Biochemist: How does a nanobody grip a largely helical surface where oily side chains sit among polar and charged ones? That is the problem posed by this DUF2093 domain-containing protein from Alphaproteobacteria.

The target is: MTLSSMSTSGAARLKFLDGDFEIVVPGAFVLCAVTQKQIPLDDLRYWSVDRQEAYFDAAAANQAYLEALAKGEPF

The starting nanobody is: QVQLVESGGGLVQAGDSLRLSCAASGLTDSINLMGWFRQAPGREREFVASIISSTGKTYGTDSVKGRFAISRDNAKNTMYLQMNSLKPEDTAVYYCAAYILLSLFNSREYWGQGTQVTVSS

This is the structural model for those sequences.
Amino acid sequence: MTLSSMSTSGAARLKFLDGDFEIVVPGAFVLCAVTQKQIPLDDLRYWSVDRQEAYFDAAAANQAYLEALAKGEPF
Amino acid sequence: QVQLVESGGGLVQAGDSLRLSCAASGLTDSINLMGWFRQAPGREREFVASIISSTGKTYGTDSVKGRFAISRDNAKNTMYLQMNSLKPEDTAVYYCAAYILLSLFNSREYWGQGTQVTVSS
């Protein structure tokens, strides 16, 4: 495919913002902080700005929130 | 609706033990997390210990690790805080809290009225 990106096939590094993210190091995916599953950048929907963490799905994100509450930590 | 009633506080001497109870009523099946917080005079309320309803996993702040143990009796809808080797710095009003998750990153908090623990040296 002539539109095949010259992007790396490895992990990206992102900076998470409120409602958005910035690509710091290009890559194909990030890891879910809860499940360790790979999240393709096009599928990334859930993250915490305060924790700078990405989550695979709503269930993983909700689990991270619950655990932060349980530890008395900010989310 | 959830209502929480703490009990078991009192005046004890350093080195003594106490067990606090938190009886929950209402929508207890919906509670995702329960915990204990404490507030000493002139200080901010601080986290002490918690238990996740679904897994039974517990957490505790560093200053109480090894001394305090949280547990839950599901049949009685009652959470406990076993406090051993009490120190004067443990003196505070202890509050029970319960959390029901509502939506992503959102929860409803319920609080008891608190029970006083006073540890004299």
């Amino acid at each position: 495919m002539t539109l095949s990106s010259m992007s790396t096939s490895g992990a990206a590094r992102l900076k998470f913002l409120d409602g958005d993210f910035e690509i710091v190091v290009p890559g194909a995916f990030v890891l879910c902080a809860v499940t360790q599953k790979q999240i393709p950048l096009d599928d990334l929907r859930y993250w915490s700005v305060d924790r700078q963490e990405a989550y695979f799905d709503a269930a993983a994100a909700n689990q991270a929130y619950l655990e932060a509450l349980a530890k008395g930590e900010p989310f | 609706q959830v209502q929480l009633v703490e009990s078991g506080g009192g005046l004890v001497q350093a080195g003594d033990s106490l067990r606090l109870s938190c009886a929950a009523s209402g929508l207890t099946d919906s509670i995702n997390l329960m915990g204990w917080f404490r507030q000493a005079p002139g200080r901010e309320r601080e986290f002490v210990a918690s238990i996740i309803s679904s897994t039974g996993k517990t957490y505790g702040t560093d200053s109480v690790k090894g001394r305090f143990a949280i547990s839950r009796d599901n049949a009685k809808n009652t959470m406990y805080l076993q406090m051993n080797s009490l120190k004067p710095e443990d003196t505070a009003v202890y509050y029970c809290a319960a959390y029901i998750l509502l939506s992503l990153f959102n929860s409803r908090e319920y609080w008891g009225q608190g029970t006083q623990v006073t540890v004299s040296s």

Structural biologist: Every structure and binding effect here comes from prediction rather than measurement. Numbering is sequential along each chain, without an antibody scheme. Initially, binder Leu33, Phe47, Ser50, Ile52 and Tyr59 gather around target Ala70, while the CDR3 loop covers target Tyr65 and its surroundings. Each step mutates the parent sequence, the best nanobody so far, and only improvements carry forward.

Biochemist: Is p.Leu33Phe, in CDR1, harmful or helpful?

Structural biologist: Harmful, as predicted. The ring touches target Leu66, Leu69 and Ala70, just as leucine does, and binder Phe105 gains backbone hydrogen bonds. These contacts don't explain the decline.

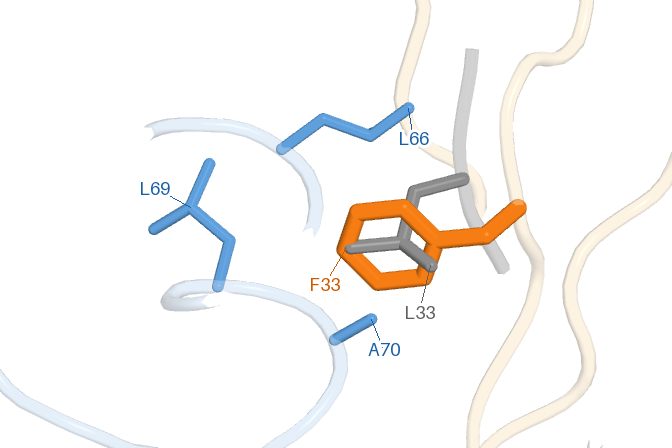
p.Leu33Phe beside target Leu66, Leu69 and Ala70, with the old side chain gray, the new orange and the target blue. The close-ups each come from a single predicted structure, whose polar contacts are dashed; the text follows the consensus of the predictions, so the two can differ.

Biochemist: True or false: p.Leu101Gly, p.Leu104Val, p.Phe105Asp and p.Asn106Thr, in CDR3, together favor binding.

Structural biologist: False; predicted binding is much worse, and no reliable arrangement emerges. Stripping hydrophobic bulk from around target Tyr65 while adding charge may be responsible, but no mutation can be singled out.

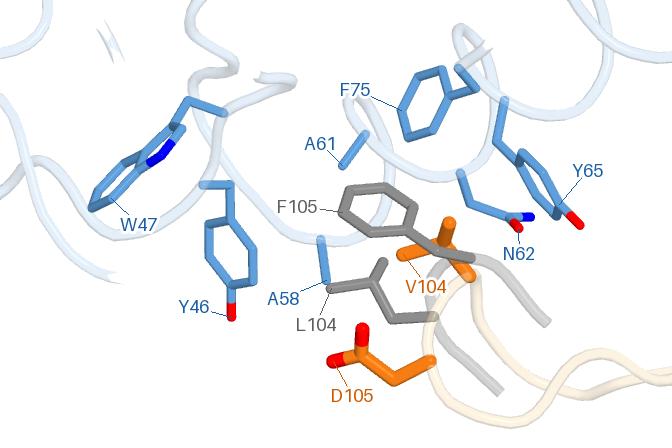
p.Leu104Val and p.Phe105Asp with target Tyr46, Ala58, Tyr65 and Phe75.

Biochemist: Would p.Ser103Gly, p.Leu104Ile, p.Phe105Leu and p.Ser107Arg disrupt binding?

Structural biologist: No, they enhance predicted binding, giving a new parent sequence. The backbones of binder Gly103 and Leu105 hydrogen-bond to target Asn62, and Leu105 keeps the ring's contacts with target Ala61, Tyr65 and Phe75. Binder Ile104 rests on target Ala58, while Arg107 retains the hydrogen bond to target Tyr65 and reaches Leu69. The loop may seat better, though the credit is shared.

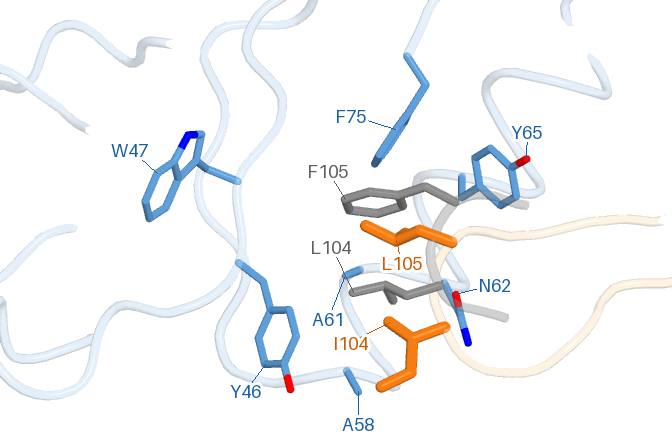
p.Phe105Leu and p.Leu104Ile with target Ala58, Asn62, Tyr65 and Phe75.

Biochemist: Where does p.Leu102Ile land relative to the parent sequence?

Structural biologist: Above it in the predictions, so it carries forward. Neither side chain steadily touches the target, but binder Tyr99 now meets target Leu69. Isoleucine's branching near the backbone might shape CDR3 indirectly.

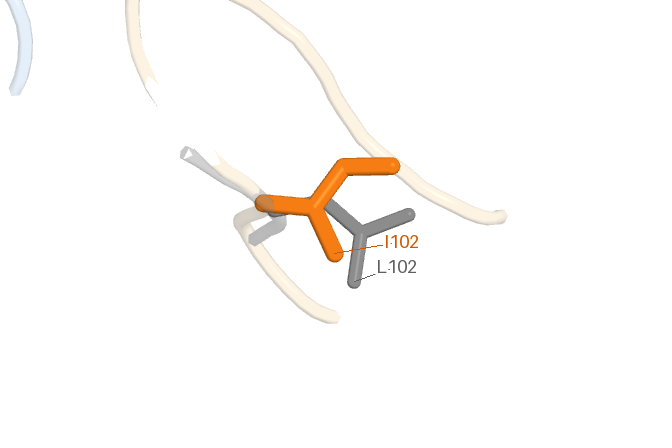
p.Leu102Ile, with no target residue close enough to draw.

Biochemist: Do p.Asn32Asp, p.Ile104Leu, p.Leu105Phe and p.Arg107Pro harm or help?

Structural biologist: They harm the modelled complex. Binder Pro107 cannot supply arginine's hydrogen bond to target Tyr65, and framework Phe47 leaves target Ala70, Lys71 and Gly72. A new salt bridge from binder Lys57 to target Glu67 apparently doesn't compensate.

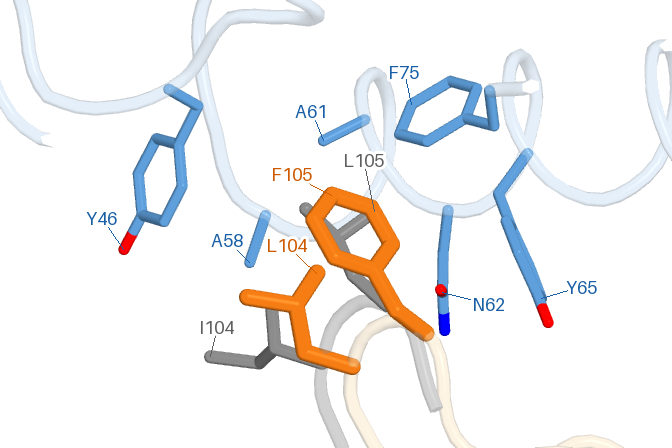
p.Leu105Phe and p.Ile104Leu with target Tyr46, Asn62, Tyr65 and Phe75.

Biochemist: True or false: p.Ser50Gly, p.Tyr59Arg, p.Tyr99Phe and p.Asn106Gly favor binding.

Structural biologist: False; they are expected to weaken it, and the nanobody sits differently. In CDR2, Gly50 lacks serine's hydrogen bond to the target's Ala70 backbone. Binder Arg59 replaces tyrosine's hydrogen bond to target Glu67 with a salt bridge but loses target Lys71. The shift obscures individual effects.

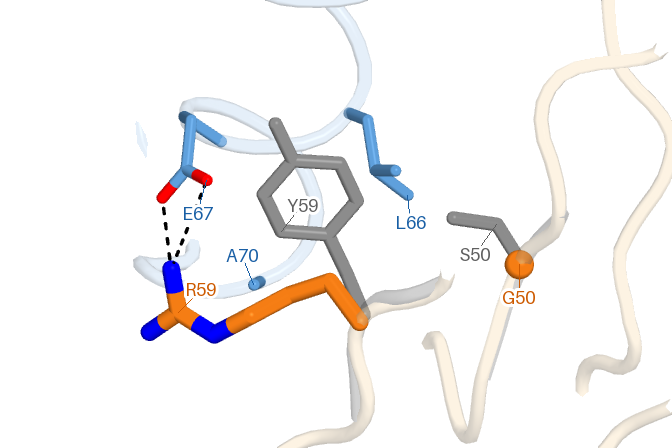
p.Tyr59Arg and p.Ser50Gly near target Leu66, Glu67 and Ala70, with the old binder laid onto the new pose.

Biochemist: Would p.Leu33Phe, p.Gly103Arg, p.Ile104Leu and p.Leu105Phe disrupt binding?

Structural biologist: Yes, severely, according to the prediction. Binder positions 103 and 105 lose their backbone bonds to target Asn62, although Phe105 bonds to target Tyr65 instead, and Leu104 leaves target Tyr46 and Ala58. The loop may need glycine's flexibility, but that isn't isolated here.

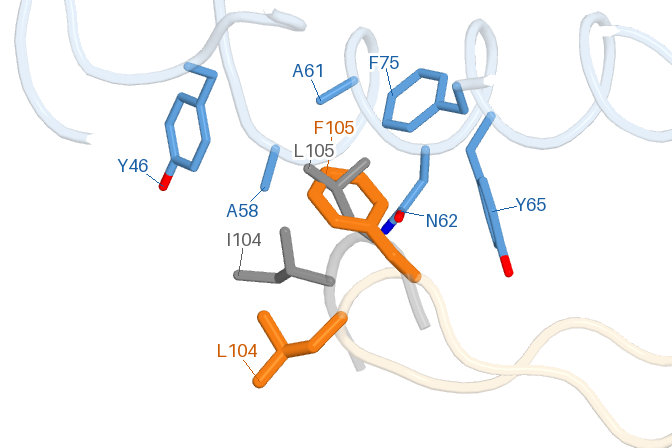
p.Leu105Phe and p.Ile104Leu with target Tyr46, Ala58, Asn62 and Tyr65.

Biochemist: Where does p.Leu105Phe land by itself?

Structural biologist: Below the parent sequence in predicted binding. The ring additionally reaches target Trp47 and Tyr55, while the backbone bond to target Asn62 disappears. Leucine's smaller, branched shape seems to fit better despite touching less.

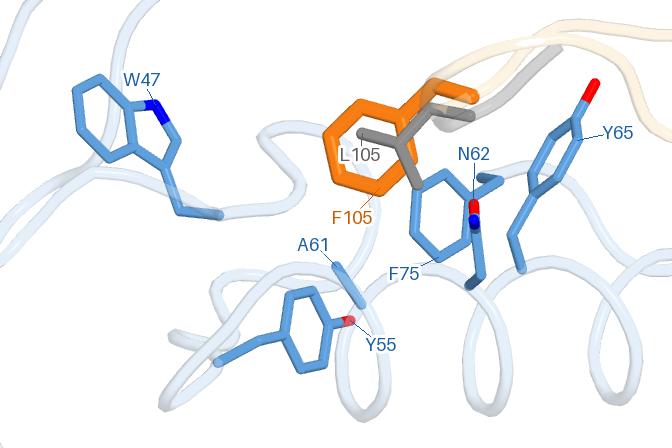
p.Leu105Phe among target Trp47, Tyr55, Asn62, Tyr65 and Phe75.

Biochemist: Is p.Ser50Arg harmful or helpful?

Structural biologist: Very harmful, computationally. The hydrogen bond moves from the target's Ala70 backbone to that of Leu69. Binder Phe47 loses target Lys71 and Gly72, and binder Arg107 stops lying against target Tyr65. Arginine probably crowds a space suited to serine.

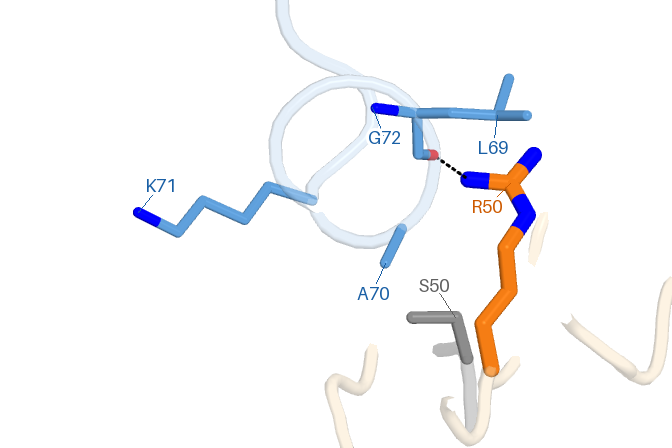
p.Ser50Arg beside target Leu69, Ala70, Lys71 and Gly72.

Biochemist: True or false: p.Tyr99Phe, p.Gly103Arg, p.Leu105Phe and p.Arg107Pro favor binding.

Structural biologist: False; the expected loss is large. Binder Phe99 still meets target Leu69, but CDR3 gives up its hydrogen bonds to target Asn62 and Tyr65. Hydrophobic contact seems a poor substitute for that polar anchoring.

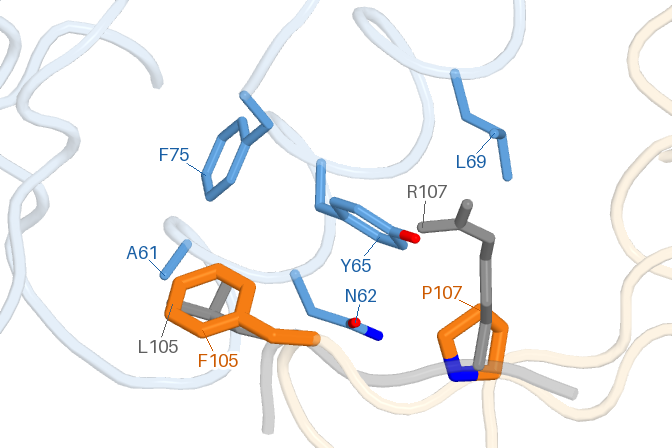
p.Leu105Phe and p.Arg107Pro with target Asn62, Tyr65, Leu69 and Phe75.

Biochemist: Would p.Ser50Lys, p.Tyr59Glu, p.Gly103Leu and p.Leu105Asp disrupt binding?

Structural biologist: Yes, predicted binding falls sharply, leaving no trustworthy placement. Charges replace binder residues that lie against target Ala70 and Tyr65, plausibly upsetting both patches.

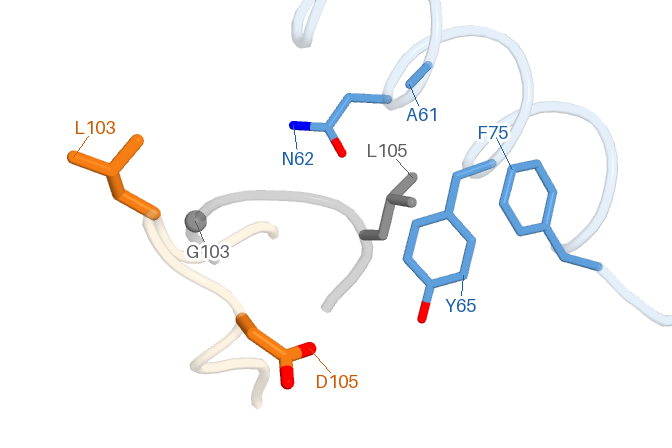
p.Leu105Asp and p.Gly103Leu laid onto the earlier design's pose, near target Ala61, Asn62, Tyr65 and Phe75.

Biochemist: Where does p.Leu105Ser land?

Structural biologist: Far below the parent sequence, as modelled. Serine keeps only target Phe75, losing Ala61, Tyr65 and the Asn62 bond. Binder Gly103 also releases target Asn62. A small polar group likely leaves this hydrophobic patch underfilled.

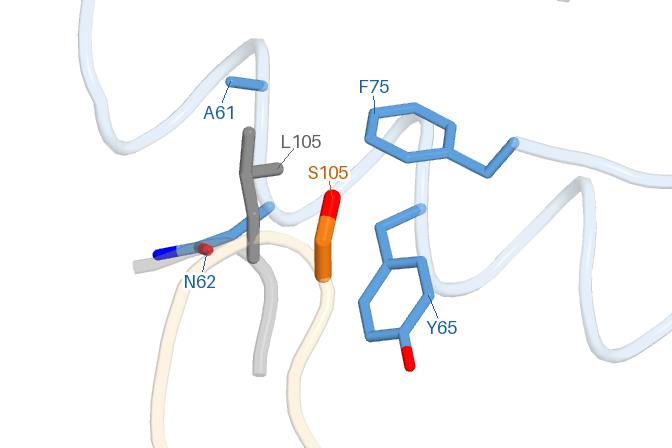
p.Leu105Ser with target Ala61, Asn62, Tyr65 and Phe75.

Biochemist: Are p.Asn32Gly, p.Tyr59His, p.Leu105Asn and p.Asn106Arg harmful or helpful?

Structural biologist: Strongly harmful in the prediction, with the docking too uncertain to read. Binder Asn105 approximates leucine's size but is polar, which could matter, though the accompanying mutations prevent assigning blame.

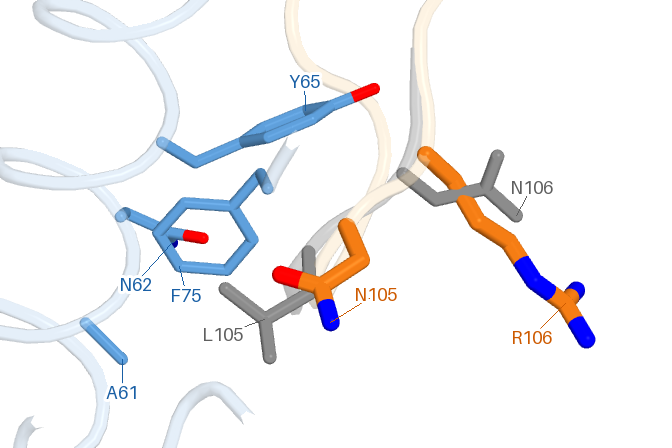
p.Leu105Asn and p.Asn106Arg with target Ala61, Asn62, Tyr65 and Phe75.

Biochemist: True or false: p.Ile100Val, p.Ile104Leu, p.Leu105Phe and p.Arg107Pro favor binding.

Structural biologist: False; computed binding drops steeply. Binder Pro107 loses target Leu69 and the Tyr65 hydrogen bond, and binder Phe47 disengages. This resembles the combination containing p.Asn32Asp, and since binder position 100 makes no steady contact, the larger drop is unexplained.

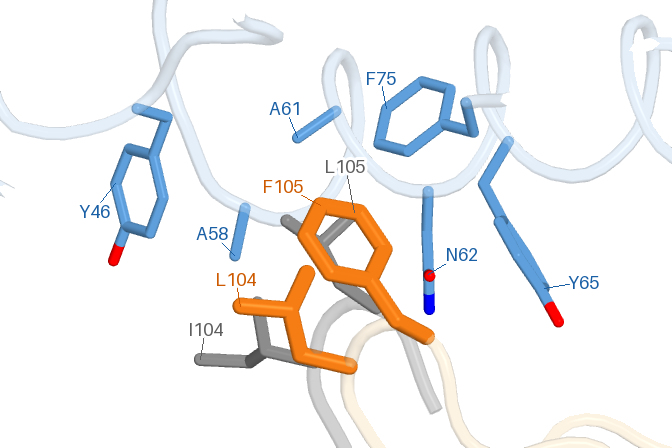
p.Leu105Phe and p.Ile104Leu with target Tyr46, Ala58, Asn62 and Tyr65.

Biochemist: Would p.Ile52Tyr, in CDR2, disrupt binding?

Structural biologist: No, predicted binding looks about the same, so isoleucine stays. Tyrosine keeps target Ala70, adds Leu66 and hydrogen-bonds to Glu67. There seems to be room here, but the extra contacts bring no clear gain.

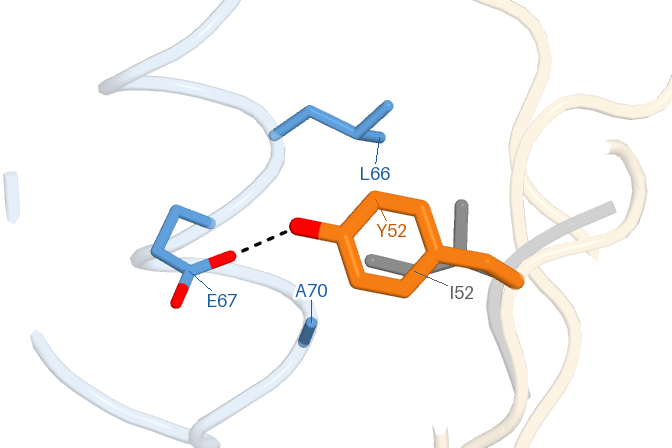
p.Ile52Tyr beside target Leu66, Glu67 and Ala70.

Biochemist: Where does p.Leu33His land?

Structural biologist: Far below the parent sequence in the model. Histidine still touches target Leu66, Leu69 and Ala70, but binder Tyr99 loses target Leu69 and binder Leu101 loses target Leu66. Given the phenylalanine result, flat rings may suit this spot less well than leucine, with polarity perhaps adding a cost.

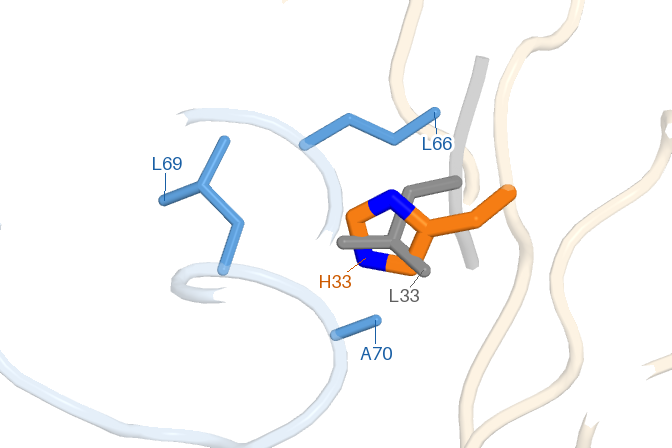
p.Leu33His beside target Leu66, Leu69 and Ala70.

Biochemist: Is p.Leu105Asp alone harmful or helpful?

Structural biologist: Very harmful to predicted binding. Like serine, aspartate retains only target Phe75, and the backbone bonds to target Asn62 vanish. Binder Ile104 picks up target Ala61 and Phe75, but a carboxylate is probably too costly to bury here.

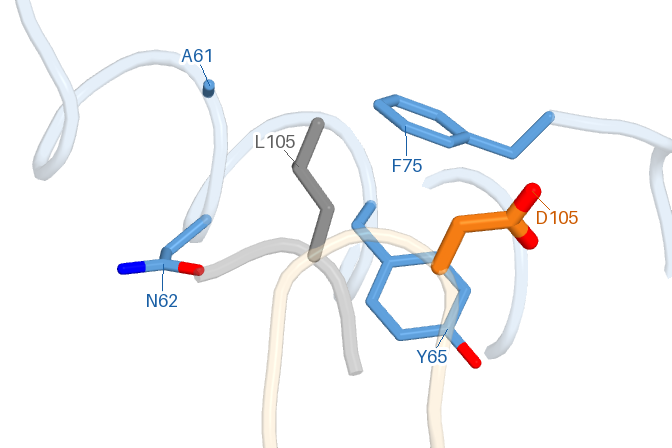
p.Leu105Asp with target Ala61, Asn62, Tyr65 and Phe75.

Biochemist: Which design comes out best?

Structural biologist: The one carrying p.Leu102Ile, p.Ser103Gly, p.Leu104Ile, p.Phe105Leu and p.Ser107Arg. It is predicted to bind far better than the start, with moderate confidence in its interface.

Its sequence is: QVQLVESGGGLVQAGDSLRLSCAASGLTDSINLMGWFRQAPGREREFVASIISSTGKTYGTDSVKGRFAISRDNAKNTMYLQMNSLKPEDTAVYYCAAYILIGILNRREYWGQGTQVTVSS

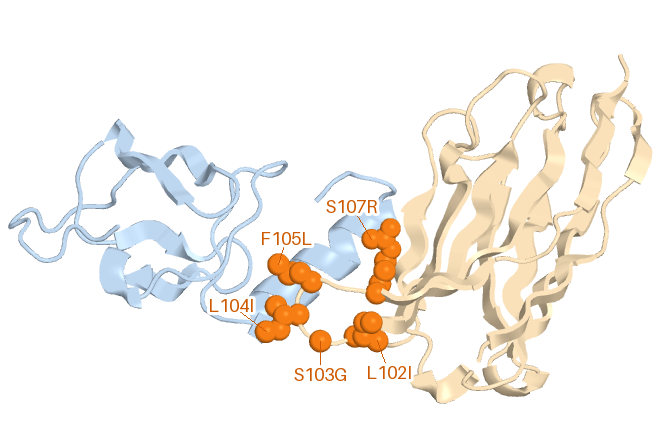
The whole final complex, with the target pale blue, the binder pale orange and side chains differing from the start as orange spheres.

Biochemist: So what does this target want from a binder?

Structural biologist: The predictions favor aliphatic side chains on its hydrophobic patches: binder Leu105 against target Ala61, Tyr65 and Phe75, and binder Leu33 against target Leu66, Leu69 and Ala70. They favor small Ser50 bonding to the target's Ala70 backbone, flanked by binder Phe47 and Tyr59, while position 52 accepts isoleucine or tyrosine.

In CDR3, they favor Ile102, apparently acting indirectly, and a combination whose members aren't tested separately: Gly103 bonding to target Asn62, Ile104 on target Tyr46 and Ala58, and Arg107 bonding to target Tyr65.

They disfavor rings at binder position 33, arginine at 50, and phenylalanine, polarity or charge at 105. Combinations containing binder Arg103 or Pro107 also fare poorly. Fit appears to matter more than added contacts.